Engineer: Two sequences first, so that every residue number has something to refer to.
Target, a PilT-like ATPase from Clostridia, possibly one domain of it: MIQVFCNRRGSGKTKRLIQLANDHLDNVKGVSVYIDDDSRYVRQLDRKIRFVSTEDFNINNCNSLYGLLCGIISANYDIENIYIDGLLSIVSCNLEETYQLFTKLKFLSNKYRVNLFININHEEEIPEFIKHYVA
Starting binder, a 93-residue minibinder: NRELREFLRMTLLFARSIANDLLEDDEEPSKDEVLDFDSAADRAKLRYAEFIAIVGPDSQEPEDIQLRQMYKDLMKKVKAAKKHIAALAAANN

Predicted complex (target, then binder):
Amino acid sequence: MIQVFCNRRGSGKTKRLIQLANDHLDNVKGVSVYIDDDSRYVRQLDRKIRFVSTEDFNINNCNSLYGLLCGIISANYDIENIYIDGLLSIVSCNLEETYQLFTKLKFLSNKYRVNLFININHEEEIPEFIKHYVA
Amino acid sequence: NRELREFLRMTLLFARSIANDLLEDDEEPSKDEVLDFDSAADRAKLRYAEFIAIVGPDSQEPEDIQLRQMYKDLMKKVKAAKKHIAALAAANN
Repeated sequence: MIQVFCNRRGSGKTKRLIQLANDHLDNVKGVSVYIDDDSRYVRQLDRKIRFVSTEDFNINNCNSLYGLLCGIISANYDIENIYIDGLLSIVSCNLEETYQLFTKLKFLSNKYRVNLFININHEEEIPEFIKHYVA
Repeated sequence: NRELREFLRMTLLFARSIANDLLEDDEEPSKDEVLDFDSAADRAKLRYAEFIAIVGPDSQEPEDIQLRQMYKDLMKKVKAAKKHIAALAAANN
């Protein structure tokens, strides 16, 4: 399953996807992974959740992010949930340019039965291919 | 239907987190914060209606009972947050 959480840039006062990941642990039996290019708030993350810095691996585009996800899933069969915070910051593109990425993410999620929870800060109209994923 | 329930659960948690932030704040929220709150509340109602249309309003599955209760609690919190925002706006006149 893919689910997208949209918020306007500068509207939130809280690292909300971290709160969601922590709150959801009570309903998770497998491994949870949290992916971010910003490590300033990692201490708010429950210690049961594995943190991955995209900056540490020079992940800065759609193809390298997809490769990272494949690597994470391949290394551990118990991966249940992957949280991706700041998608557009990680891949350095606008939301409309992510169509092919979301096609690949849908394939990956369905094949390996992994939930992908994606935070997007976006101030413009959400593209149609994203709308059915939005929370 | 596992994905349906998971999707709804996370939608409810997201809207709850936004509502909690507004209730805990003594400062009037920005226009963008209000828009995000209204959008999250509206989408929670939409996703809940989709869930009920599939499983029915009286499902006795333990998870469905929990999700209906989570939704009821969320709607009370949304109402409280709207009242709180209105009170803050009145105080700033």
Where does the binder sit?

Analyst: Two binder helices lie across the target. Helix 1 runs along target strand residues Met1, Gln3 and Phe5 and the helix from Arg16 to Asn27. Helix 2 spans the loop around Arg8 and Ser11 at one end and the C-terminal tail, Val134 and Ala135, at the other. Both the structures and the effects discussed here are computed, with each design judged on its modelled interface; none of this is a measurement.

Engineer: The first substitution is Arg47Ile, on helix 2 of the binder. What does Arg47 do before the change?

Analyst: Its side chain hydrogen-bonds to the backbone of target Val134. The predicted effect of the substitution is strongly negative, so the starting binder remains the working design. Ile47 has no steady contact with the target, and binder Phe7 also loses its packing on Val134. A likely reason is that isoleucine, being nonpolar, cannot replace the arginine's hydrogen bond to the tail.

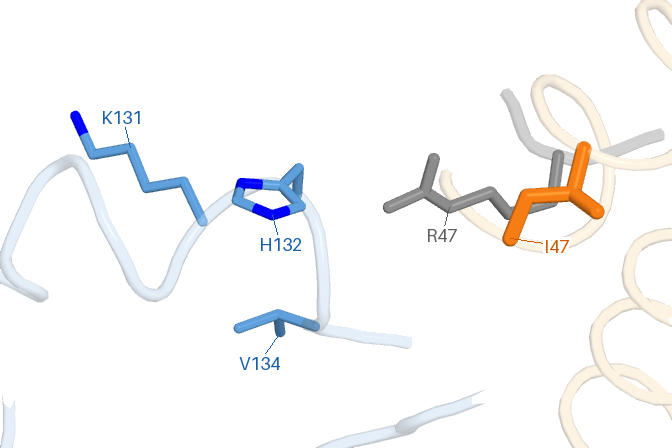
Arg47Ile on the binder, with the old side chain in gray, the new one in orange and target residues Lys131, His132 and Val134 in blue. The close-ups each come from a single predicted structure, whose polar contacts are dashed; the discussion ignores those that don't recur across predictions.

Engineer: The next round moves to helix 1, with Phe7Leu. What does the phenylalanine touch?

Analyst: Phe7 packs on target Met1, Gln3, Tyr133, Val134 and Ala135, and its backbone hydrogen-bonds to Gln3. With leucine there, the modelled interface deteriorates sharply, and Phe7 stays. The backbone bond survives, as does packing on Met1 and Gln3, but everything Phe7 touches on the tail is lost. Binder Arg43 also drops its hydrogen bond to the backbone of Val134. Leucine is smaller and has no aromatic ring, which probably leaves the tail poorly covered.

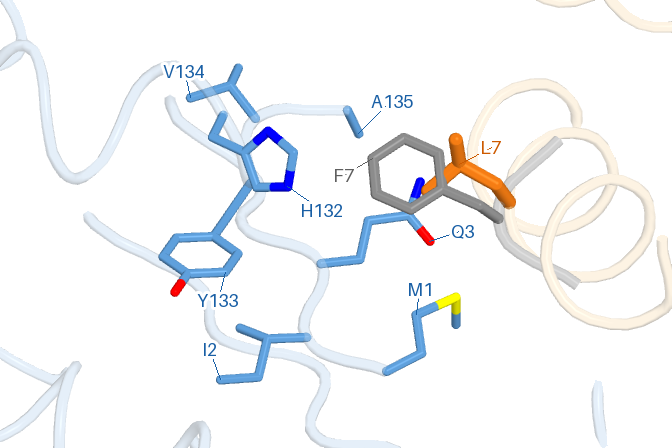
Phe7Leu on the binder, shown with target residues Met1, Ile2, Gln3, His132, Tyr133, Val134 and Ala135.

Engineer: Would a longer, more flexible side chain do better? Phe7Met tests that from the same working design, against the same Phe7 contacts.

Analyst: It comes out far behind in the prediction, and the working design is unchanged. Met7 keeps the same contacts as Leu7, namely Met1, Gln3 and the backbone bond, and again misses Tyr133, Val134 and Ala135. Length alone does not seem to make up for the missing aromatic ring.

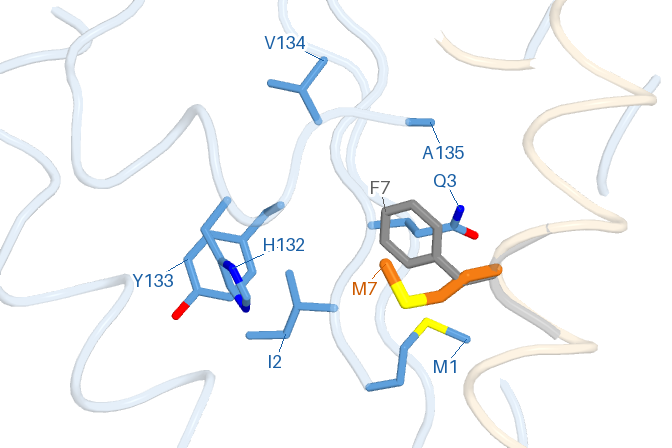
Phe7Met on the binder, shown with target residues Met1, Ile2, Gln3, His132, Tyr133, Val134 and Ala135.

Engineer: Leu13Met is also on helix 1. Is Leu13 doing much?

Analyst: Very little: it only grazes target Leu20 and Asp23. The substitution is computed to be favorable, and the binder with Met13 becomes the working design. Met13 now packs on Leu20, Asp23 and His24. Nearby, binder Glu6 gains packing on His24 and a hydrogen bond to Asn115, while binder Arg16 gives up its salt bridge with Asp23. The longer methionine plausibly fills space that leucine leaves open.

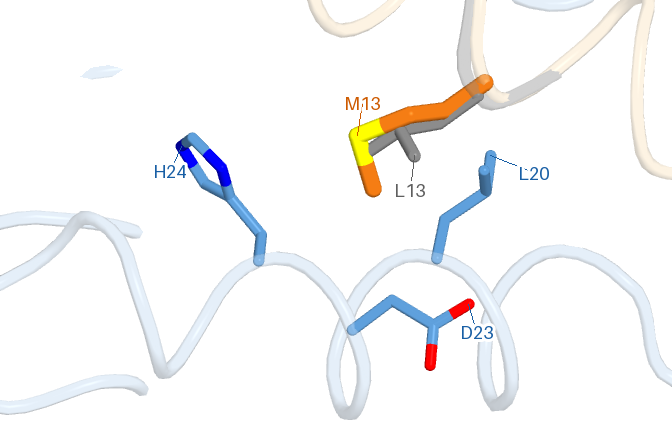
Leu13Met on the binder, shown with target residues Leu20, Asp23 and His24.

Engineer: With Met13 in place, position 7 comes up again, as Phe7Ile. Phe7 still packs on Met1, Gln3, Tyr133 and Ala135 of the target, and its backbone still bonds to Gln3. Does a branched side chain hold that patch?

Analyst: No, the predicted effect is heavily negative, and Phe7 is retained. Ile7 packs only on Met1, though its backbone bond to Gln3 persists. Glu6 loses its contacts with His24 and Asn115, and binder Thr11 comes away from Ala135. Like leucine and methionine, isoleucine lacks the ring, and that remains the simplest explanation for all three results.

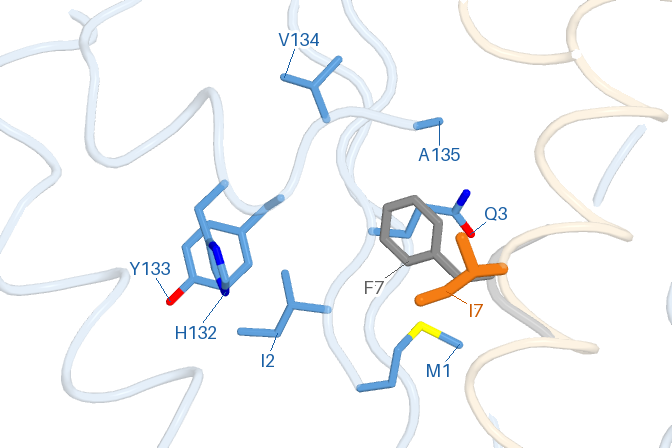
Phe7Ile on the binder, shown with target residues Met1, Ile2, Gln3, His132, Tyr133, Val134 and Ala135.

Engineer: Further along helix 1, Ile18Pro replaces a residue that packs on target Arg16. What happens?

Analyst: The modelled interface deteriorates by a wide margin, so Ile18 stays. Curiously, Pro18 still packs on Arg16, so the local contact does not account for the result. The losses are further away: binder Glu3 leaves Met1, and Glu6 leaves His24 and Asn115. Proline fits poorly inside a helix, so a disturbed helix 1 is a reasonable inference.

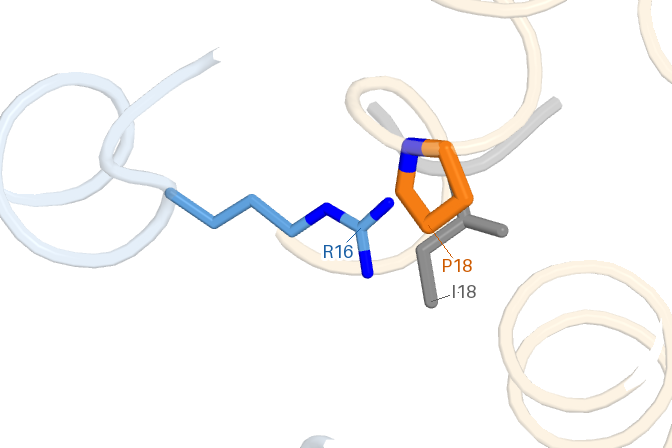
Ile18Pro on the binder, shown with target residue Arg16.

Engineer: Arg43Lys is a gentler swap on helix 2. Arg43 hydrogen-bonds to the backbone of target Val134 and packs on Ala135. Does the lysine manage both?

Analyst: Only the packing on Ala135 remains, and binder Arg47 loses a hydrogen bond to the backbone of His132. Even so, the prediction is essentially level, and the working design keeps Arg43. Lysine preserves the positive charge and much of the length, which may be enough at this position.

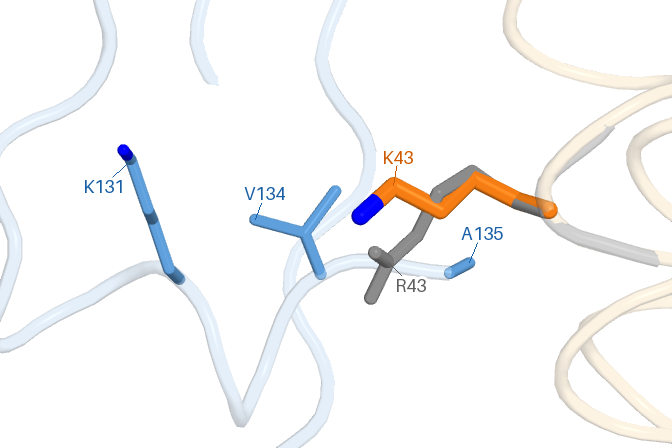
Arg43Lys on the binder, shown with target residues Lys131, Val134 and Ala135.

Engineer: Leu35Asn is at the other end of helix 2, where Leu35 packs on target Arg8. Is that packing needed?

Analyst: Apparently not much, since the computed effect is neutral. The working design does not change. Asn35 makes no steady contact with the target, and binder Asp36 loses its packing on Arg8. The likely reading is that Leu35 contributes little of its own to the predicted binding.

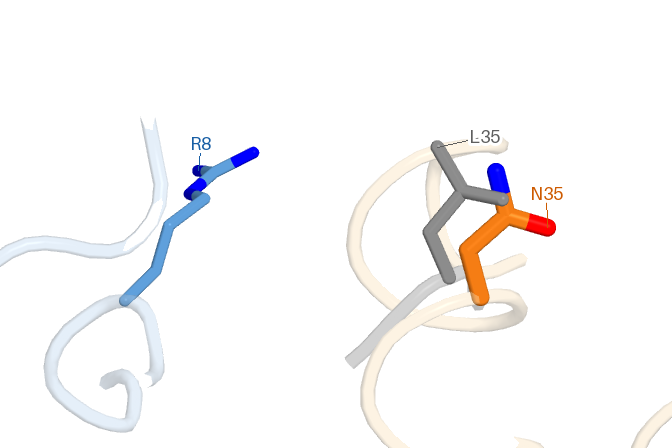
Leu35Asn on the binder, shown with target residue Arg8.

Engineer: Asp32Asn removes a negative charge close to the same arginine, Arg8, on which Asp32 packs. How does it fare?

Analyst: It comes out behind in the prediction, and Asp32 is kept. Asn32 has no steady contact with the target. Leu35 leaves Arg8, Asp36 leaves Asn7 and Glu6 loses its bond to Asn115, although binder Glu33 picks up packing on target Arg9. Losing the charge could contribute, but a single variant cannot establish that.

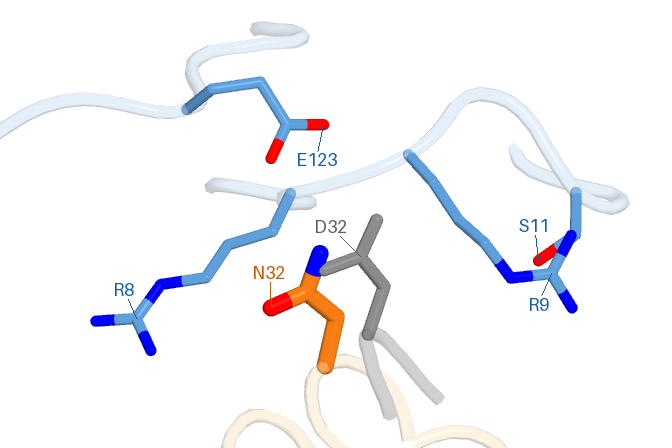
Asp32Asn on the binder, shown with target residues Arg8, Arg9, Ser11 and Glu123.

Engineer: Back on helix 1, Phe14Gln puts a polar side chain where Phe14 packs on target Phe5, Arg16 and Leu20. Can glutamine cover the same ground?

Analyst: Only in part, and the substitution is computed to be strongly unfavorable, so Phe14 remains. Gln14 still touches Phe5 and Leu20 but no longer packs on Arg16. Glu6, Leu35 and Asp36 each lose a contact as well. A polar side chain is probably a poor partner for Phe5 and Leu20, which are both hydrophobic.

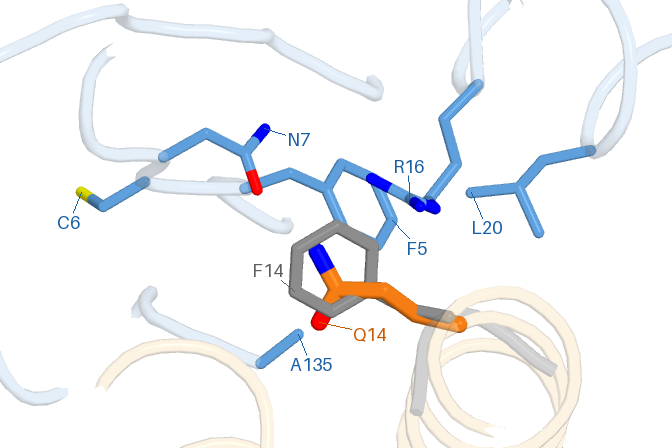
Phe14Gln on the binder, shown with target residues Phe5, Cys6, Asn7, Arg16, Leu20 and Ala135.

Engineer: Ser39Asp is on helix 2, and Ser39 has no steady contact with the target. Does an acid find a partner there?

Analyst: It does, and the modelled interface improves. The working design now carries both Met13 and Asp39. Asp39 forms a salt bridge with target Arg8, Asp36 gains one with the same arginine, and Asp32 adds packing on Gly10. The natural inference is that a negative charge placed near Arg8 is attracted to it.

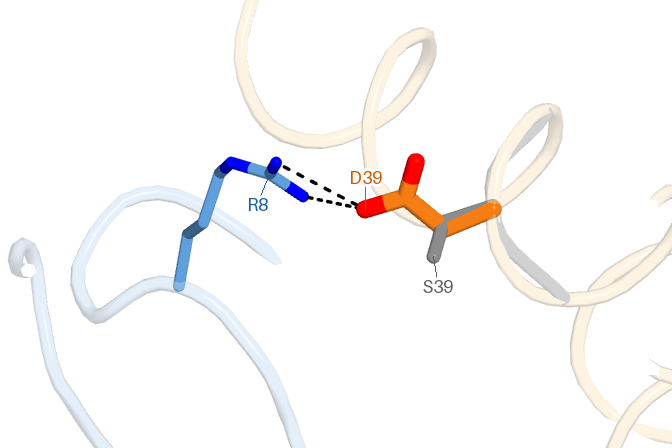
Ser39Asp on the binder, shown with target residue Arg8.

Engineer: Glu33Arg does the reverse, turning an acid into a base on helix 2. Glu33 packs on target Ser11. What follows?

Analyst: The predicted effect is negative, and by a large amount, so Glu33 stays. Arg33 has no steady contact with the target, Asp36 loses its packing on Asn7, and binder Asp21 loses a hydrogen bond to Thr14. This part of the target carries Arg8 and Arg9, so a positive charge here is probably repelled.

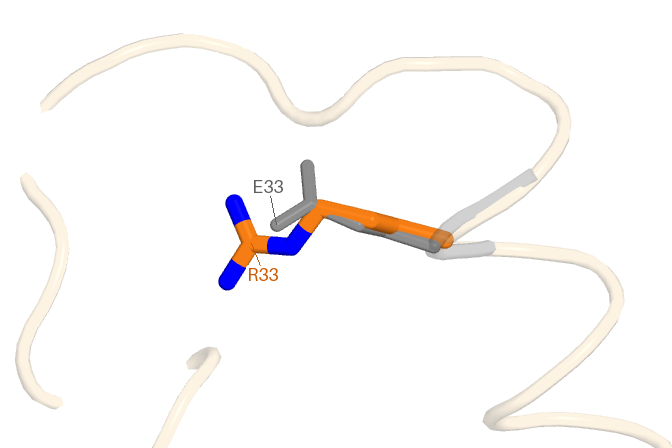
Glu33Arg on the binder, with the old binder laid onto the new pose and no target residue close enough to be drawn.

Engineer: Asp36Ser tests the busiest acid on helix 2. Asp36 packs on target Asn7 and Arg8, forms a salt bridge with Arg8, and hydrogen-bonds to both the backbone of Arg8 and Ser11. How much of that does serine keep?

Analyst: Almost none, as Ser36 just brushes Arg8. The round falls far behind in the prediction, and Asp36 is retained. Three hydrogen bonds from helix 1 also vanish: Glu6 to Asn115, Ser17 to Gln19 and Asp21 to Thr14. Serine is shorter and uncharged, so it probably cannot replace the aspartate's hold on Arg8.

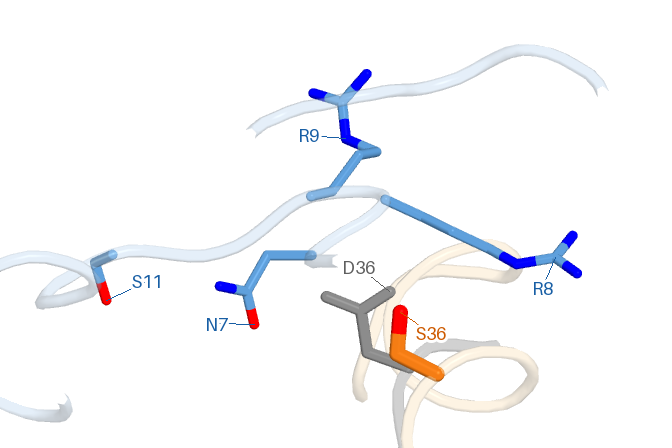
Asp36Ser on the binder, shown with target residues Asn7, Arg8, Arg9 and Ser11.

Engineer: Glu3Asp shortens an acid near the start of helix 1, where Glu3 packs on target Met1. Does the length matter?

Analyst: Hardly, because the two versions are predicted to be about equal, and the working design keeps Glu3. Asp3 still packs on Met1, and the only listed loss is Asp21's bond to Thr14. The retained contact and charge may explain the tie.

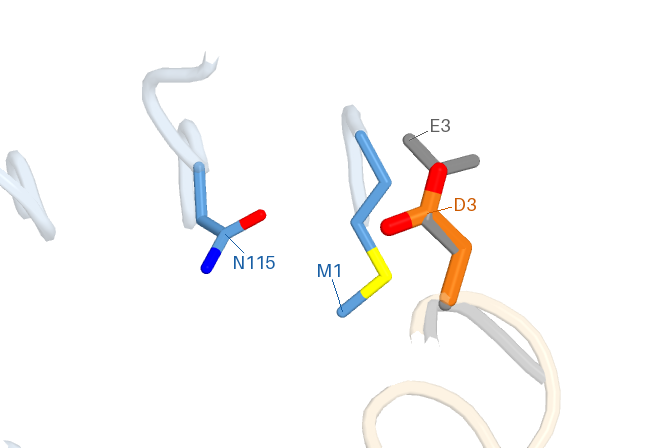
Glu3Asp on the binder, shown with target residues Met1 and Asn115.

Engineer: Glu27Ile is in the loop between the helices, and Glu27 has no steady contact with the target. Is this position free to change?

Analyst: Not to isoleucine, it seems: the substitution is computed to be unfavorable, and Glu27 stays. Ile27 touches nothing on the target either. Glu6 loses its bond to Asn115 and Asp21 its bond to Thr14, but the contacts do not show why a change in this loop should cause that.

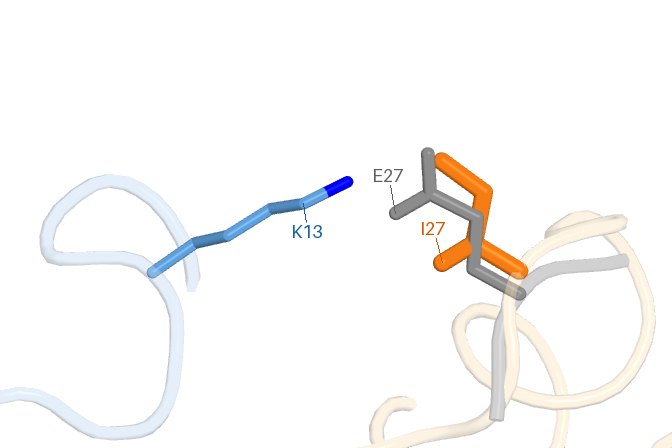
Glu27Ile on the binder, shown with target residue Lys13.

Engineer: Ser17Ala strips a hydroxyl from helix 1. Ser17 packs on target Arg16 and hydrogen-bonds to Arg16 and Gln19, with a further bond from its backbone to Arg16. Is all that worth much?

Analyst: Less than the list suggests, since the prediction barely moves. Ser17 remains in the working design. Ala17 only skims Gln19, and Asp21 loses its bond to Thr14. Those polar contacts therefore look dispensable in the model, perhaps because they sit among stronger ones.

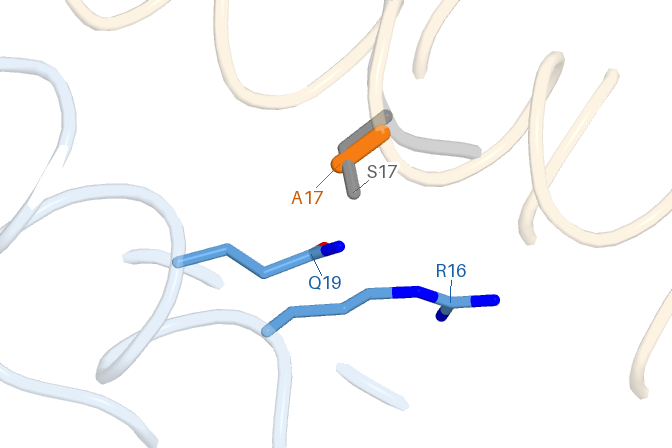
Ser17Ala on the binder, shown with target residues Arg16 and Gln19.

Engineer: Asp32Ser returns to position 32, now with Asp39 present. Asp32 packs on target Arg8, Gly10 and Ser11. Does serine behave like asparagine?

Analyst: No, it comes out level in the prediction, and the working design keeps Asp32. Ser32 still packs on Arg8 but not on Gly10 or Ser11. Both replacements are uncharged, so loss of charge alone cannot explain the poorer asparagine result. Asn32 loses touch with Arg8 while Ser32 does not, which may matter, though Asp39 also makes the two backgrounds different.

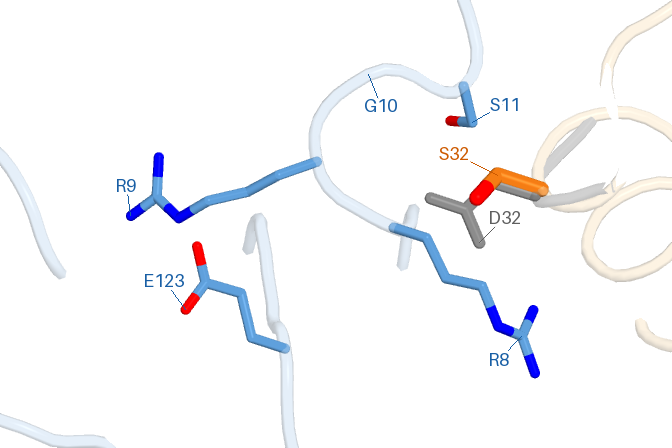
Asp32Ser on the binder, shown with target residues Arg8, Arg9, Gly10, Ser11 and Glu123.

Engineer: Which design stands at the end, and how does it compare with the start?

Analyst: It is the starting binder with Leu13Met/Ser39Asp, and it comes out far ahead of the start in the prediction.
Final binder: NRELREFLRMTLMFARSIANDLLEDDEEPSKDEVLDFDDAADRAKLRYAEFIAIVGPDSQEPEDIQLRQMYKDLMKKVKAAKKHIAALAAANN

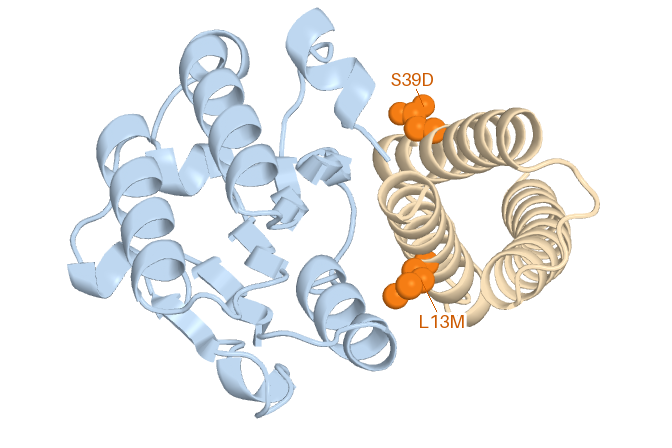
The whole final complex, with the target in pale blue, the binder in pale orange and the side chains that differ from the start as orange spheres.

Engineer: What does this target want from a binder?

Analyst: The predictions favor an aromatic side chain at position 7, against Met1, Gln3 and the C-terminal tail; leucine, methionine and isoleucine all fall far short there. They also favor phenylalanine over glutamine at 14, facing Phe5, Arg16 and Leu20, and methionine over leucine at 13, reaching Leu20, Asp23 and His24.

Around target Arg8 they favor acids. Asp36 appears essential when compared with serine, Asp39 adds a salt bridge, and Glu33 should not become arginine. Position 32 is less clear: serine is tolerated, asparagine is not, and the backgrounds differ. At the tail, Arg47 should keep its polar reach rather than become isoleucine, while lysine can stand in for Arg43.

Positions 3, 17 and 35 tolerate the single changes tried, so a listed contact is not always an important one. What to avoid is proline within helix 1 at 18, a positive charge at 33, and the assumption that a residue without contacts, such as Glu27, is free to change. Whether any of these designs really binds is still unknown.